Mutations in a minibinder designed against 8-oxo-dGTP diphosphatase

The target was 8-oxo-dGTP diphosphatase from Actinomycetes.

Target sequence: MPLVVAAAILDDLEQPTRLLAARRSAPKTLAGAWEFPGGKVEPGEQPSAALVRELREELGVTVELGRIVPGPDGERAEDSGVDSDDVGTGSDLTLMTWPIHQGHRMLVWLAVVSEGVPLPLEDHDELRWLDVGDWRSVPWLAADLPIVGALERFLGLPRVP

Starting binder sequence: PPVLNADEKEALLRALIRILVATPEGEQRRVGEVIDAVLIMYFSKPERRAAARRLDEGLEANQ

A model of the two together, with the target as the first chain:
């Protein structure tokens, strides 16, 4: 199963008030759409290591990873967190991941910037800190939009119409 | 997924461009998301950047 990793980058893991979103710059068909930054897990690479690498390349930052945001099948699981360096068995993987196009699955971590200031270095032309209540104020990619709602629930944040 | 050699990657990219160019404008964002997923599966990051330029060129030439 092809695996992609992404970060819900927050200003604070304990009392988040802002989420960092990234606007795609290319190709033209995706330009202007917003996403959680991340990328492909390469052969032999741990998923958490792939995410740290991707964020350094794309945003120029080092992040500290928090908990994994469970996928739609695992949202109510009491212990949705796993070792940030690895993902468990096949059934655990399904519960912890989000379906995206072409049979890909995406792991989404909570994260905070531990070093650097985010800049749109690769694949993006704008970054934006979105205040709680405004997380849907940008046009998210179709695969990413449901994750915004689940993130609000996972963090215990008020739902906003 | 299988590893593709250079000729296979080129054939795949040409097919993806043809599909995108044939897609009505109102559907191109959705089809573009699928194409992006296919490129992630088989192409390295630098190759995907080059592919993005080719996709854009294909659309320009036909629109």
């Amino acid at each position: 199963m092809p695996l992609v990793v992404a970060a819900a980058i927050l200003d604070d893991l304990e009392q988040p008030t802002r989420l960092l979103a990234a606007r795609r710059s290319a190709p033209k068909t995706l330009a202007g759409a917003w996403e959680f930054p991340g990328g492909k897990v390469e052969p032999g690479e741990q998923p958490s290591a792939a995410l740290v690498r991707e964020l350094r390349e794309e945003l120029g930052v080092t992040v500290e990873l928090g908990r994994i945001v469970p996928g739609p099948d695992g949202e109510r699981a009491e212990d949705s967190g796993v070792d940030s360096d690895d993902v468990g068995t096949g059934s655990d993987l399904t519960l912890m991941t989000w379906p995206i196009h072409q049979g890909h699955r995406m792991l989404v971590w909570l994260a905070v910037v531990s070093e650097g200031v985010p800049l749109p270095l690769e694949d993006h032309d704008e970054l934006r800190w979105l205040d709680v209540g405004d997380w849907r104020s940008v046009p998210w990619l179709a695969a990413d939009l449901p994750i915004v709602g689940a993130l609000e629930r996972f963090l215990g944040l008020p739902r906003v119409p | 997924p299988p590893v593709l050699n250079a000729d296979e990657k080129e054939a795949l990219l040409r097919a993806l461009i043809r599909i995108l160019v044939a897609t009505p404008e109102g559907e191109q964002r959705r089809v573009g998301e699928v194409i992006d997923a296919v490129l992630i599966m088989y192409f390295s990051k630098p190759e995907r950047r080059a592919a993005a330029r080719r996709l854009d060129e294909g659309l320009e030439a036909n629109q």

All structures and mutation effects were inferred from computational predictions, not measured.

The first mutant changed Gly32 to Tyr and Ile40 to Glu in the binder's second helix. Gly32 had grazed target Thr29 and Leu30, while Ile40 lay against target Lys40 and His104 and hydrogen-bonded to that lysine through its backbone. This variant was predicted to lose much of its affinity, and the starting design remained the parent sequence. No reliable binding arrangement emerged, possibly because of crowding at position 32 or lost nonpolar contact at position 40.

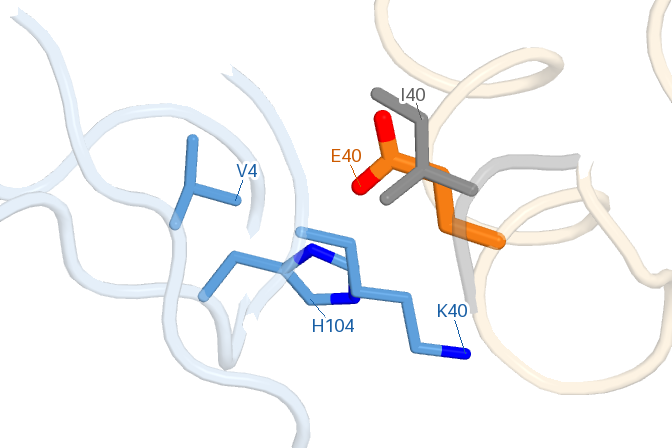
Ile40 to Glu, with the old side chain gray, the new one orange, and target Val4, Lys40 and His104 blue. These views use one predicted model apiece and draw its polar contacts as dashes; the text counts only contacts that most of the models share.

The next mutant changed Ala37 to Leu in the second helix and Ala52 to Asp in the third. Ala37 had contacted target His101, Gln102 and His104, and Ala52 target Pro27. Predicted binding was improved, and this mutant became the parent sequence. Leu37 rested on target Ile100 and His101, Asp52 stayed against Pro27, and binder Arg48 gained a salt bridge to target Asp123. Binder Val38 and Ile40 lost contact with target Gln102 and His104, respectively. Fuller nonpolar packing at position 37 or the new salt bridge could have accounted for the gain.

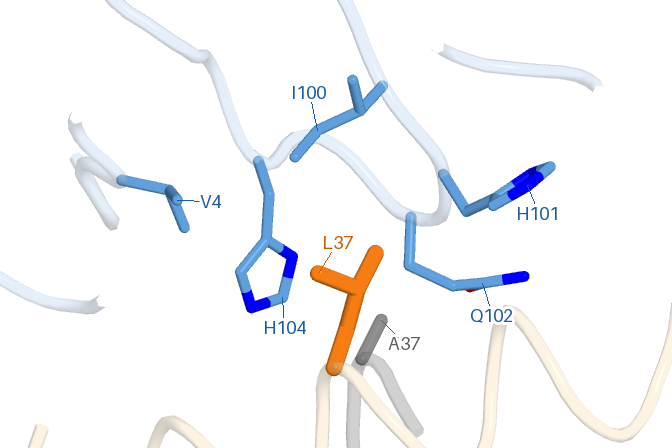
Ala37 to Leu, with target Val4, Ile100, His101, Gln102 and His104.

Val34 to Arg was then paired with Val38 to Thr in the second helix. Val34 had lain against target His101 and Gln102, whereas Val38 had no persistent partner. The modelled interaction lost considerable strength against the parent sequence. The binder could not be placed reliably, perhaps because a long, charged arginine fitted poorly where a compact valine had sat.

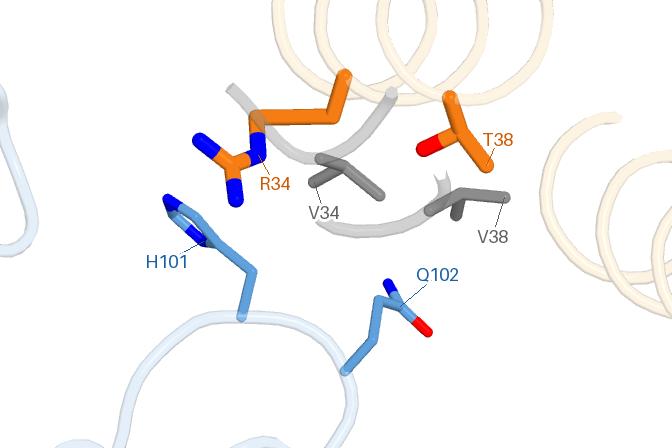
Val34 to Arg and Val38 to Thr, overlaid on the parent's pose, with target His101 and Gln102.

Another mutant combined Glu33 to Ser with Met41 to Tyr. Glu33 had touched target Leu141 and Ala142 and hydrogen-bonded to target His101 and the Ala142 backbone. Met41 had touched target Pro2 and His104, with a backbone hydrogen bond to target Lys40. The variant was expected to show far weaker binding than the parent sequence, and its position was uncertain. Serine was probably too short to replace the glutamate's hydrogen bonds, although the tyrosine may also have contributed.

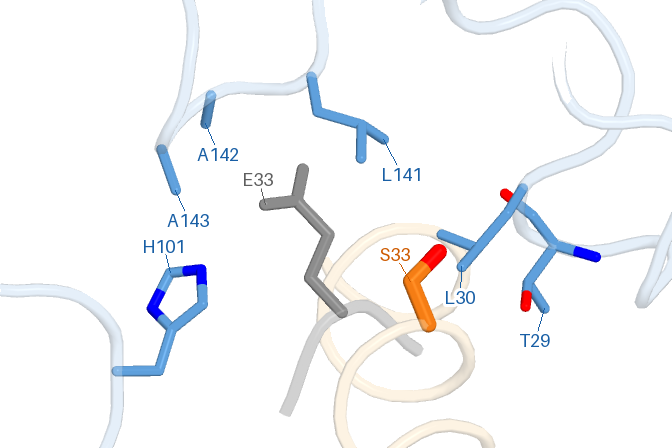
Glu33 to Ser, overlaid on the parent's pose, with target His101, Leu141 and Ala142.

Val34 to Leu was tested with Lys45 to Tyr. Val34 had contacted target His101 and Gln102, and Lys45, in the third helix, had formed salt bridges with target Glu54, Glu57 and Glu122. Carrying both mutations, the binder was predicted to bind far worse than the parent sequence. No dependable complex was obtained. Removing a positive charge from this acidic cluster was a plausible cause, though the leucine's effect was not separated.

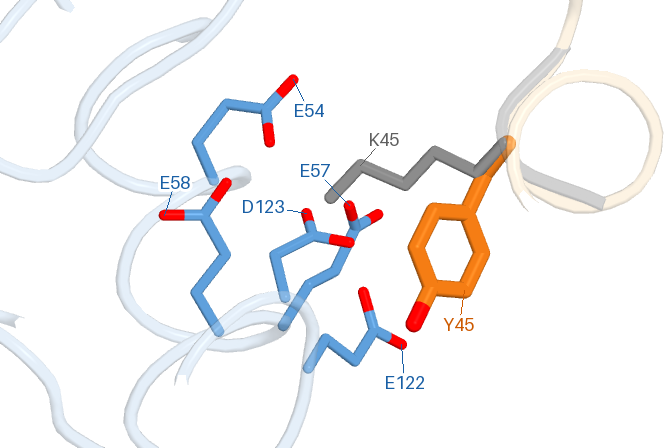
Lys45 to Tyr, overlaid on the parent's pose, with target Glu54, Glu57 and Glu122.

Lys45 to Tyr was next evaluated with Arg49 to Tyr, replacing both the lysine at the glutamate cluster and an arginine that had bridged to target Glu122 and Asp123. This binder was computed to bind much more weakly than the parent sequence, with no well-defined placement. Neutral aromatic rings presumably could not substitute for positive charges facing so acidic a surface.

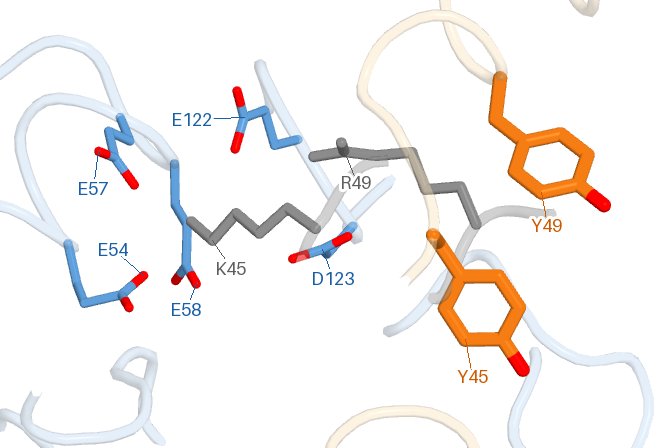
Lys45 to Tyr and Arg49 to Tyr, overlaid on the parent's pose, with target Glu54, Glu57, Glu122 and Asp123.

Ile40 to Tyr was combined with Phe43 to Glu. Ile40 had held target Lys40 through packing and a backbone hydrogen bond, while Phe43, in the following loop, only brushed it. The variant lost a great deal of predicted affinity, and its contacts could not be assigned. The tyrosine may have been too bulky, or losing the phenylalanine may have unsettled the binder's own fold.

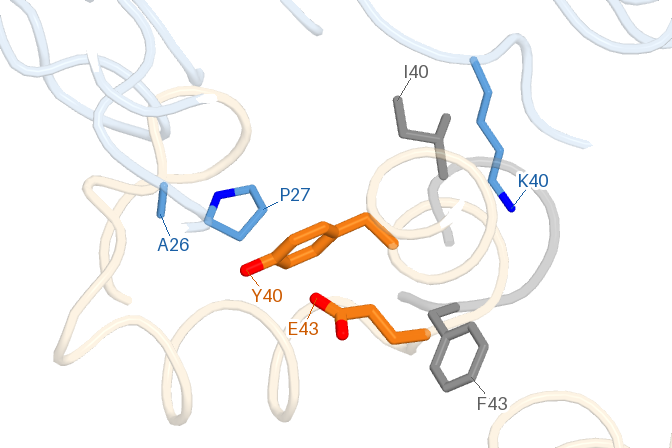
Ile40 to Tyr and Phe43 to Glu, overlaid on the parent's pose, with target Ala26, Pro27 and Lys40.

The next mutations were Gln28 to Arg and Glu60 to Ala, at binder positions that had lightly touched target Thr29 and Lys28, respectively. Predicted binding was roughly preserved, and the parent sequence was retained. Arg28 still only grazed Thr29, Ala60 had no lasting contact, and binder Arg29 stopped packing against Thr29. Both mutated positions appeared to be peripheral.

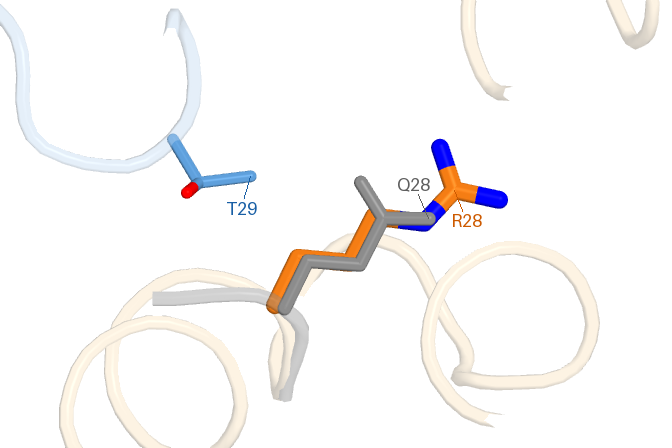
Gln28 to Arg, with target Thr29.

Glu33 to Asn was paired with Asp52 to Trp. Glu33 had hydrogen-bonded to target His101 and Ala142, and Asp52 had rested on target Pro27. The computed interaction lost much strength relative to the parent sequence, and no trustworthy arrangement was found. The shorter, neutral asparagine may have failed to reproduce the glutamate's bonds, or tryptophan may have crowded the proline.

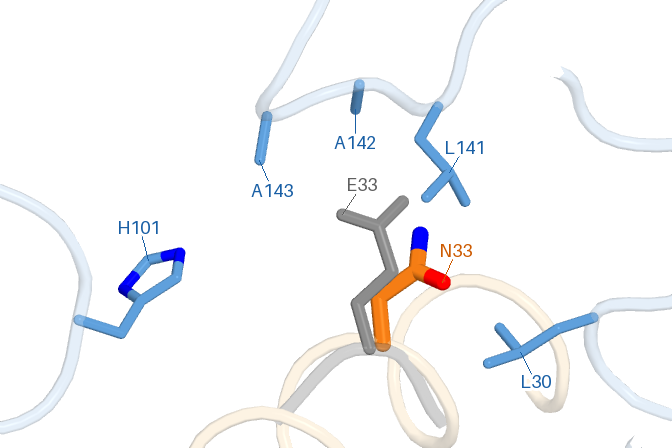
Glu33 to Asn, with target His101, Leu141, Ala142 and Ala143.

Another mutant changed Arg29 to Tyr and Phe43 to Ile. Binder Arg29 had lain against target Thr29 and Leu30 and hydrogen-bonded to the Thr29 backbone, while Phe43 skimmed target Lys40. Much weaker binding than that of the parent sequence was expected. Tyr29 touched target Leu30 and Leu141 and bonded to the target's Ala142 backbone instead. Binder Glu33 lost its contact with Leu141, and binder Arg48 and Arg49 lost salt bridges to target Asp123 and Glu122, respectively. New contacts from binder Lys45 to Asp123 and from binder Asp52 to target Ala26 apparently did not compensate.

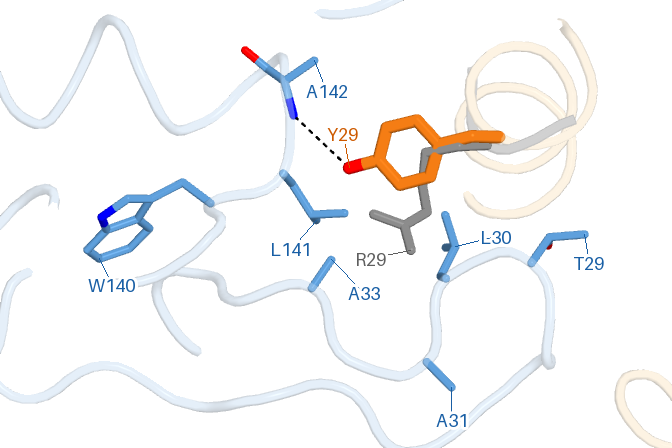
Arg29 to Tyr, with target Thr29, Leu30, Leu141 and Ala142.

Glu33 to Lys was introduced with Met41 to Tyr, replacing the hydrogen-bond partner of target His101 and Ala142 and the methionine beside target Pro2 and His104. With these mutations, the binder was modelled as binding far worse than the parent sequence. Its placement was unresolved. Lysine reverses the charge and cannot accept hydrogen bonds as glutamate does, which probably mattered, although the tyrosine again confounded the comparison.

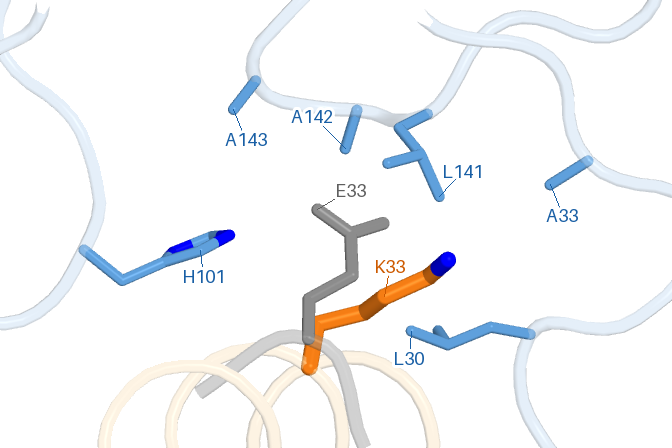
Glu33 to Lys, overlaid on the parent's pose, with target His101, Leu141 and Ala142.

Glu33 to Tyr was evaluated with Asp56 to Trp. Glu33 had engaged target His101, Leu141 and Ala142, while Asp56, in the third helix, had touched target Pro27 and Lys28 and hydrogen-bonded to the latter's backbone. This binder was predicted to bind far more weakly than the parent sequence, without a credible docking geometry. Large aromatic groups probably suited one or both of these hydrogen-bonding sites poorly.

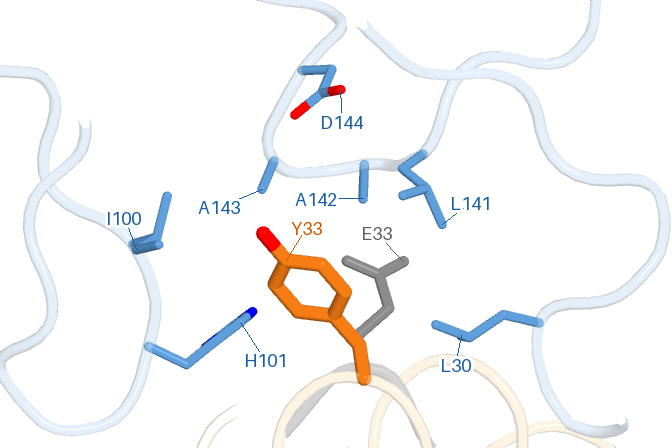
Glu33 to Tyr, with target His101, Leu141, Ala142 and Ala143.

Val34 to Gln was combined with the reversion of Asp52 to Ala. The valine had contacted target His101 and Gln102, and the aspartate target Pro27. The variant was predicted to lose affinity. Gln34 made no persistent contact, Ala52 stayed on Pro27, and binder Arg48 lost its bridge to target Asp123, although binder Glu33 gained contact with target Leu30. Either the lost packing or the lost bridge could have explained the decline.

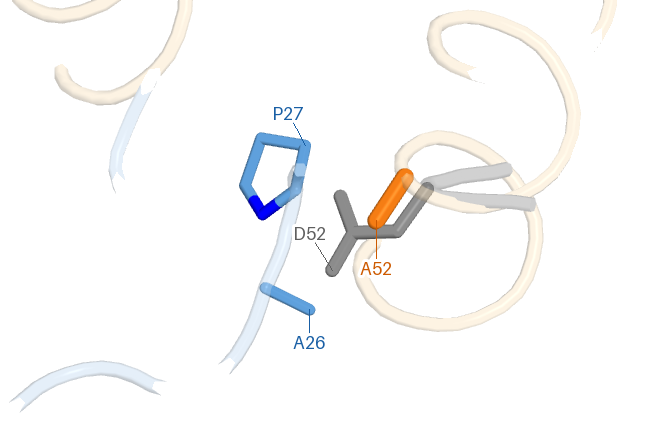
Asp52 to Ala, with target Ala26 and Pro27.

Val34 to Arg was then paired with Leu37 to Ala. Together, the old residues had covered target Ile100, His101 and Gln102. Computed binding was severely impaired, and the complex was poorly defined. Because the starting design had accommodated Ala37, the arginine seemed the likelier source of disruption, perhaps compounded by reduced packing at position 37.

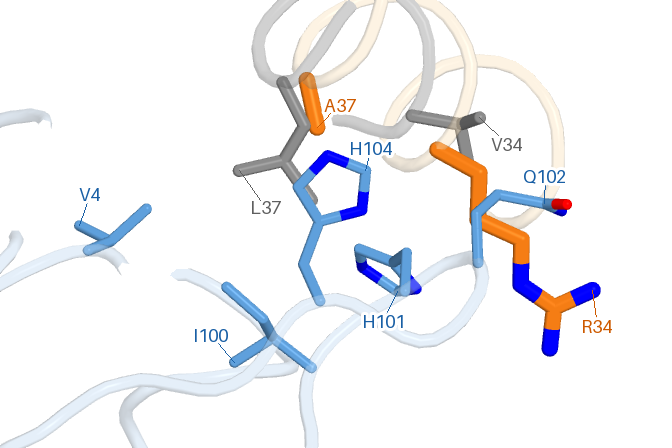
Leu37 to Ala and Val34 to Arg, overlaid on the parent's pose, with target Ile100, His101 and Gln102.

The next mutant carried Asn5 to Ser and Gln28 to Arg. Asn5, in the binder's opening loop, had no regular target contact, and Gln28 had only skirted target Thr29. The modelled interaction kept about the strength of the parent sequence, and neither mutation was carried forward. Neither new residue found a further partner, which probably explained the similarity. Binder Arg29 again lost its packing against Thr29 at little apparent cost.

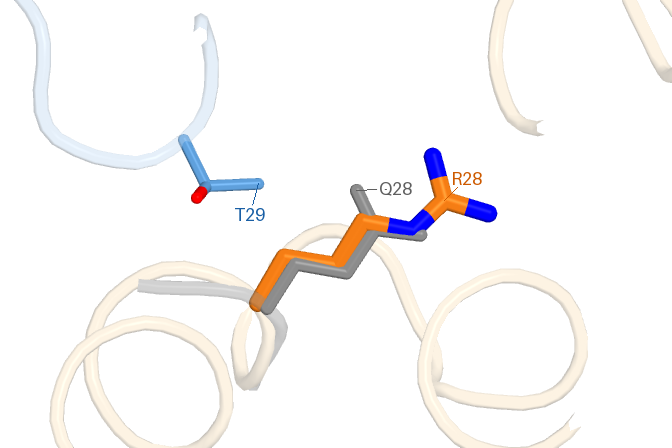
Gln28 to Arg, beside target Thr29.

Leu37 to Met was tested with Asp56 to Ile. Leu37 had rested on target Ile100 and His101, and Asp56 on target Pro27 and Lys28. The variant was expected to show much weaker binding than the parent sequence, and it could not be positioned with confidence. The isoleucine side chain cannot hydrogen-bond to the Lys28 backbone, a possible cause, though a cost from the more flexible methionine was not excluded.

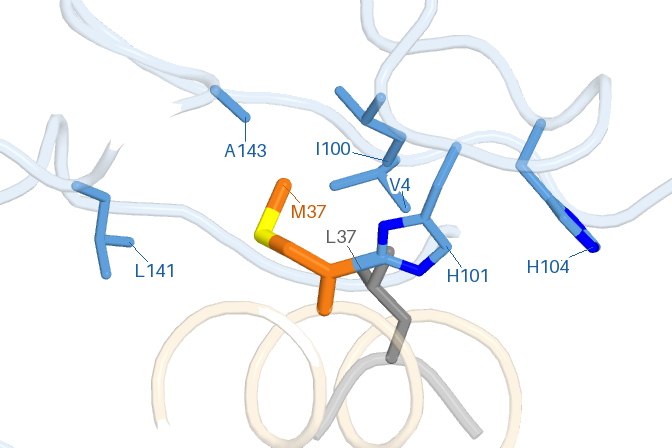
Leu37 to Met, with target Val4, Ile100, His101 and His104.

Asp36 to Ile was combined with Met41 to Tyr in the second helix. Asp36 had formed a salt bridge with target Arg24 and touched target Leu30, while Met41 lay against target Pro2 and His104. Carrying this pair, the binder was predicted to bind far worse than the parent sequence. No clear binding mode appeared. Loss of the salt bridge was a reasonable explanation, but every mutant containing Tyr41 had fared similarly.

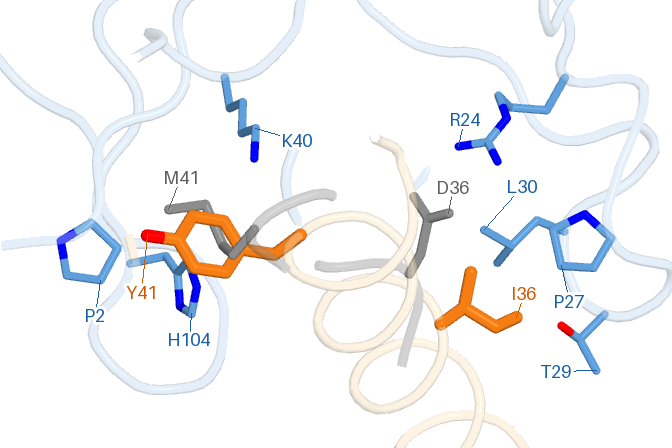
Met41 to Tyr and Asp36 to Ile, overlaid on the parent's pose, with target Pro2, Arg24, Leu30 and His104.

Asp36 to Glu was evaluated with Leu37 to Tyr. Asp36 had contacted target Arg24 and Leu30, and Leu37 target Ile100 and His101. This binder was predicted to bind more strongly than the parent sequence and replaced it. Glu36 kept the salt bridge and the Leu30 contact, despite lying near the like charge of target Glu35. Tyr37 spread across target Val4, Ile100, His101, Gln102 and His104. Binder Val38 and Met41 gained contact with Gln102, and binder Ile40 with His104, while Met41 lost its hydrogen bond to target Lys40 and binder Arg48 its bridge to target Asp123. Broader packing around the ring plausibly outweighed these losses, although neither mutation was tested alone.

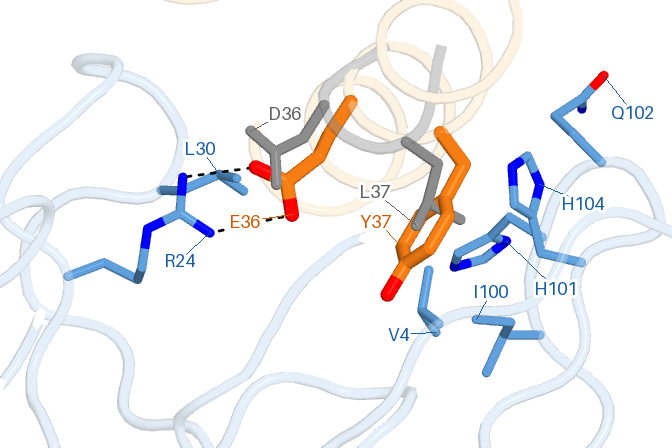
Leu37 to Tyr and Asp36 to Glu, with target Val4, Arg24, Leu30, Ile100, His101, Gln102 and His104.

This mutant was the best design overall, with a confidently modelled interface and far better predicted binding than the starting design. It differed from that design by Asp36 to Glu, Ala37 to Tyr and Ala52 to Asp.

Final binder sequence: PPVLNADEKEALLRALIRILVATPEGEQRRVGEVIEYVLIMYFSKPERRAADRRLDEGLEANQ

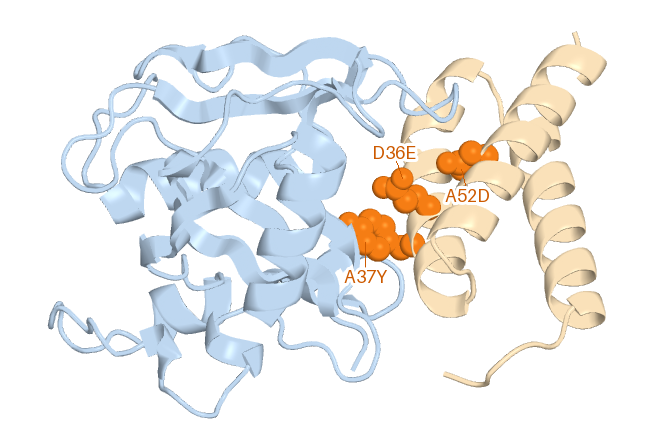
The final complex, with the target pale blue, the binder pale orange and the side chains that differ from the start as orange spheres.

Since mutations came in pairs, preferences at single positions remained inferences. In the binder's second helix, the predictions favored a large side chain at position 37, best of all tyrosine, against target Val4 and the stretch from Ile100 to His104, flanked by the binder's nonpolar Val34, Ile40 and Met41. They also favored Glu33 for hydrogen bonding to the target backbone around Ala142, an acidic residue at position 36 for target Arg24, and Arg29 for the target backbone at Thr29. In the third helix, they favored positive Lys45 and Arg49 facing target Glu54, Glu57, Glu122 and Asp123, with Asp52 and Asp56 along the target loop at Pro27 and Lys28.

Binder positions 5, 28 and 60 tolerated the substitutions tried, without predicted benefit. The predictions disfavored mutants that replaced Glu33, removed the charge at binder positions 29, 36, 45, 49 or 56, lengthened Val34, or placed tyrosine at positions 32, 40 or 41.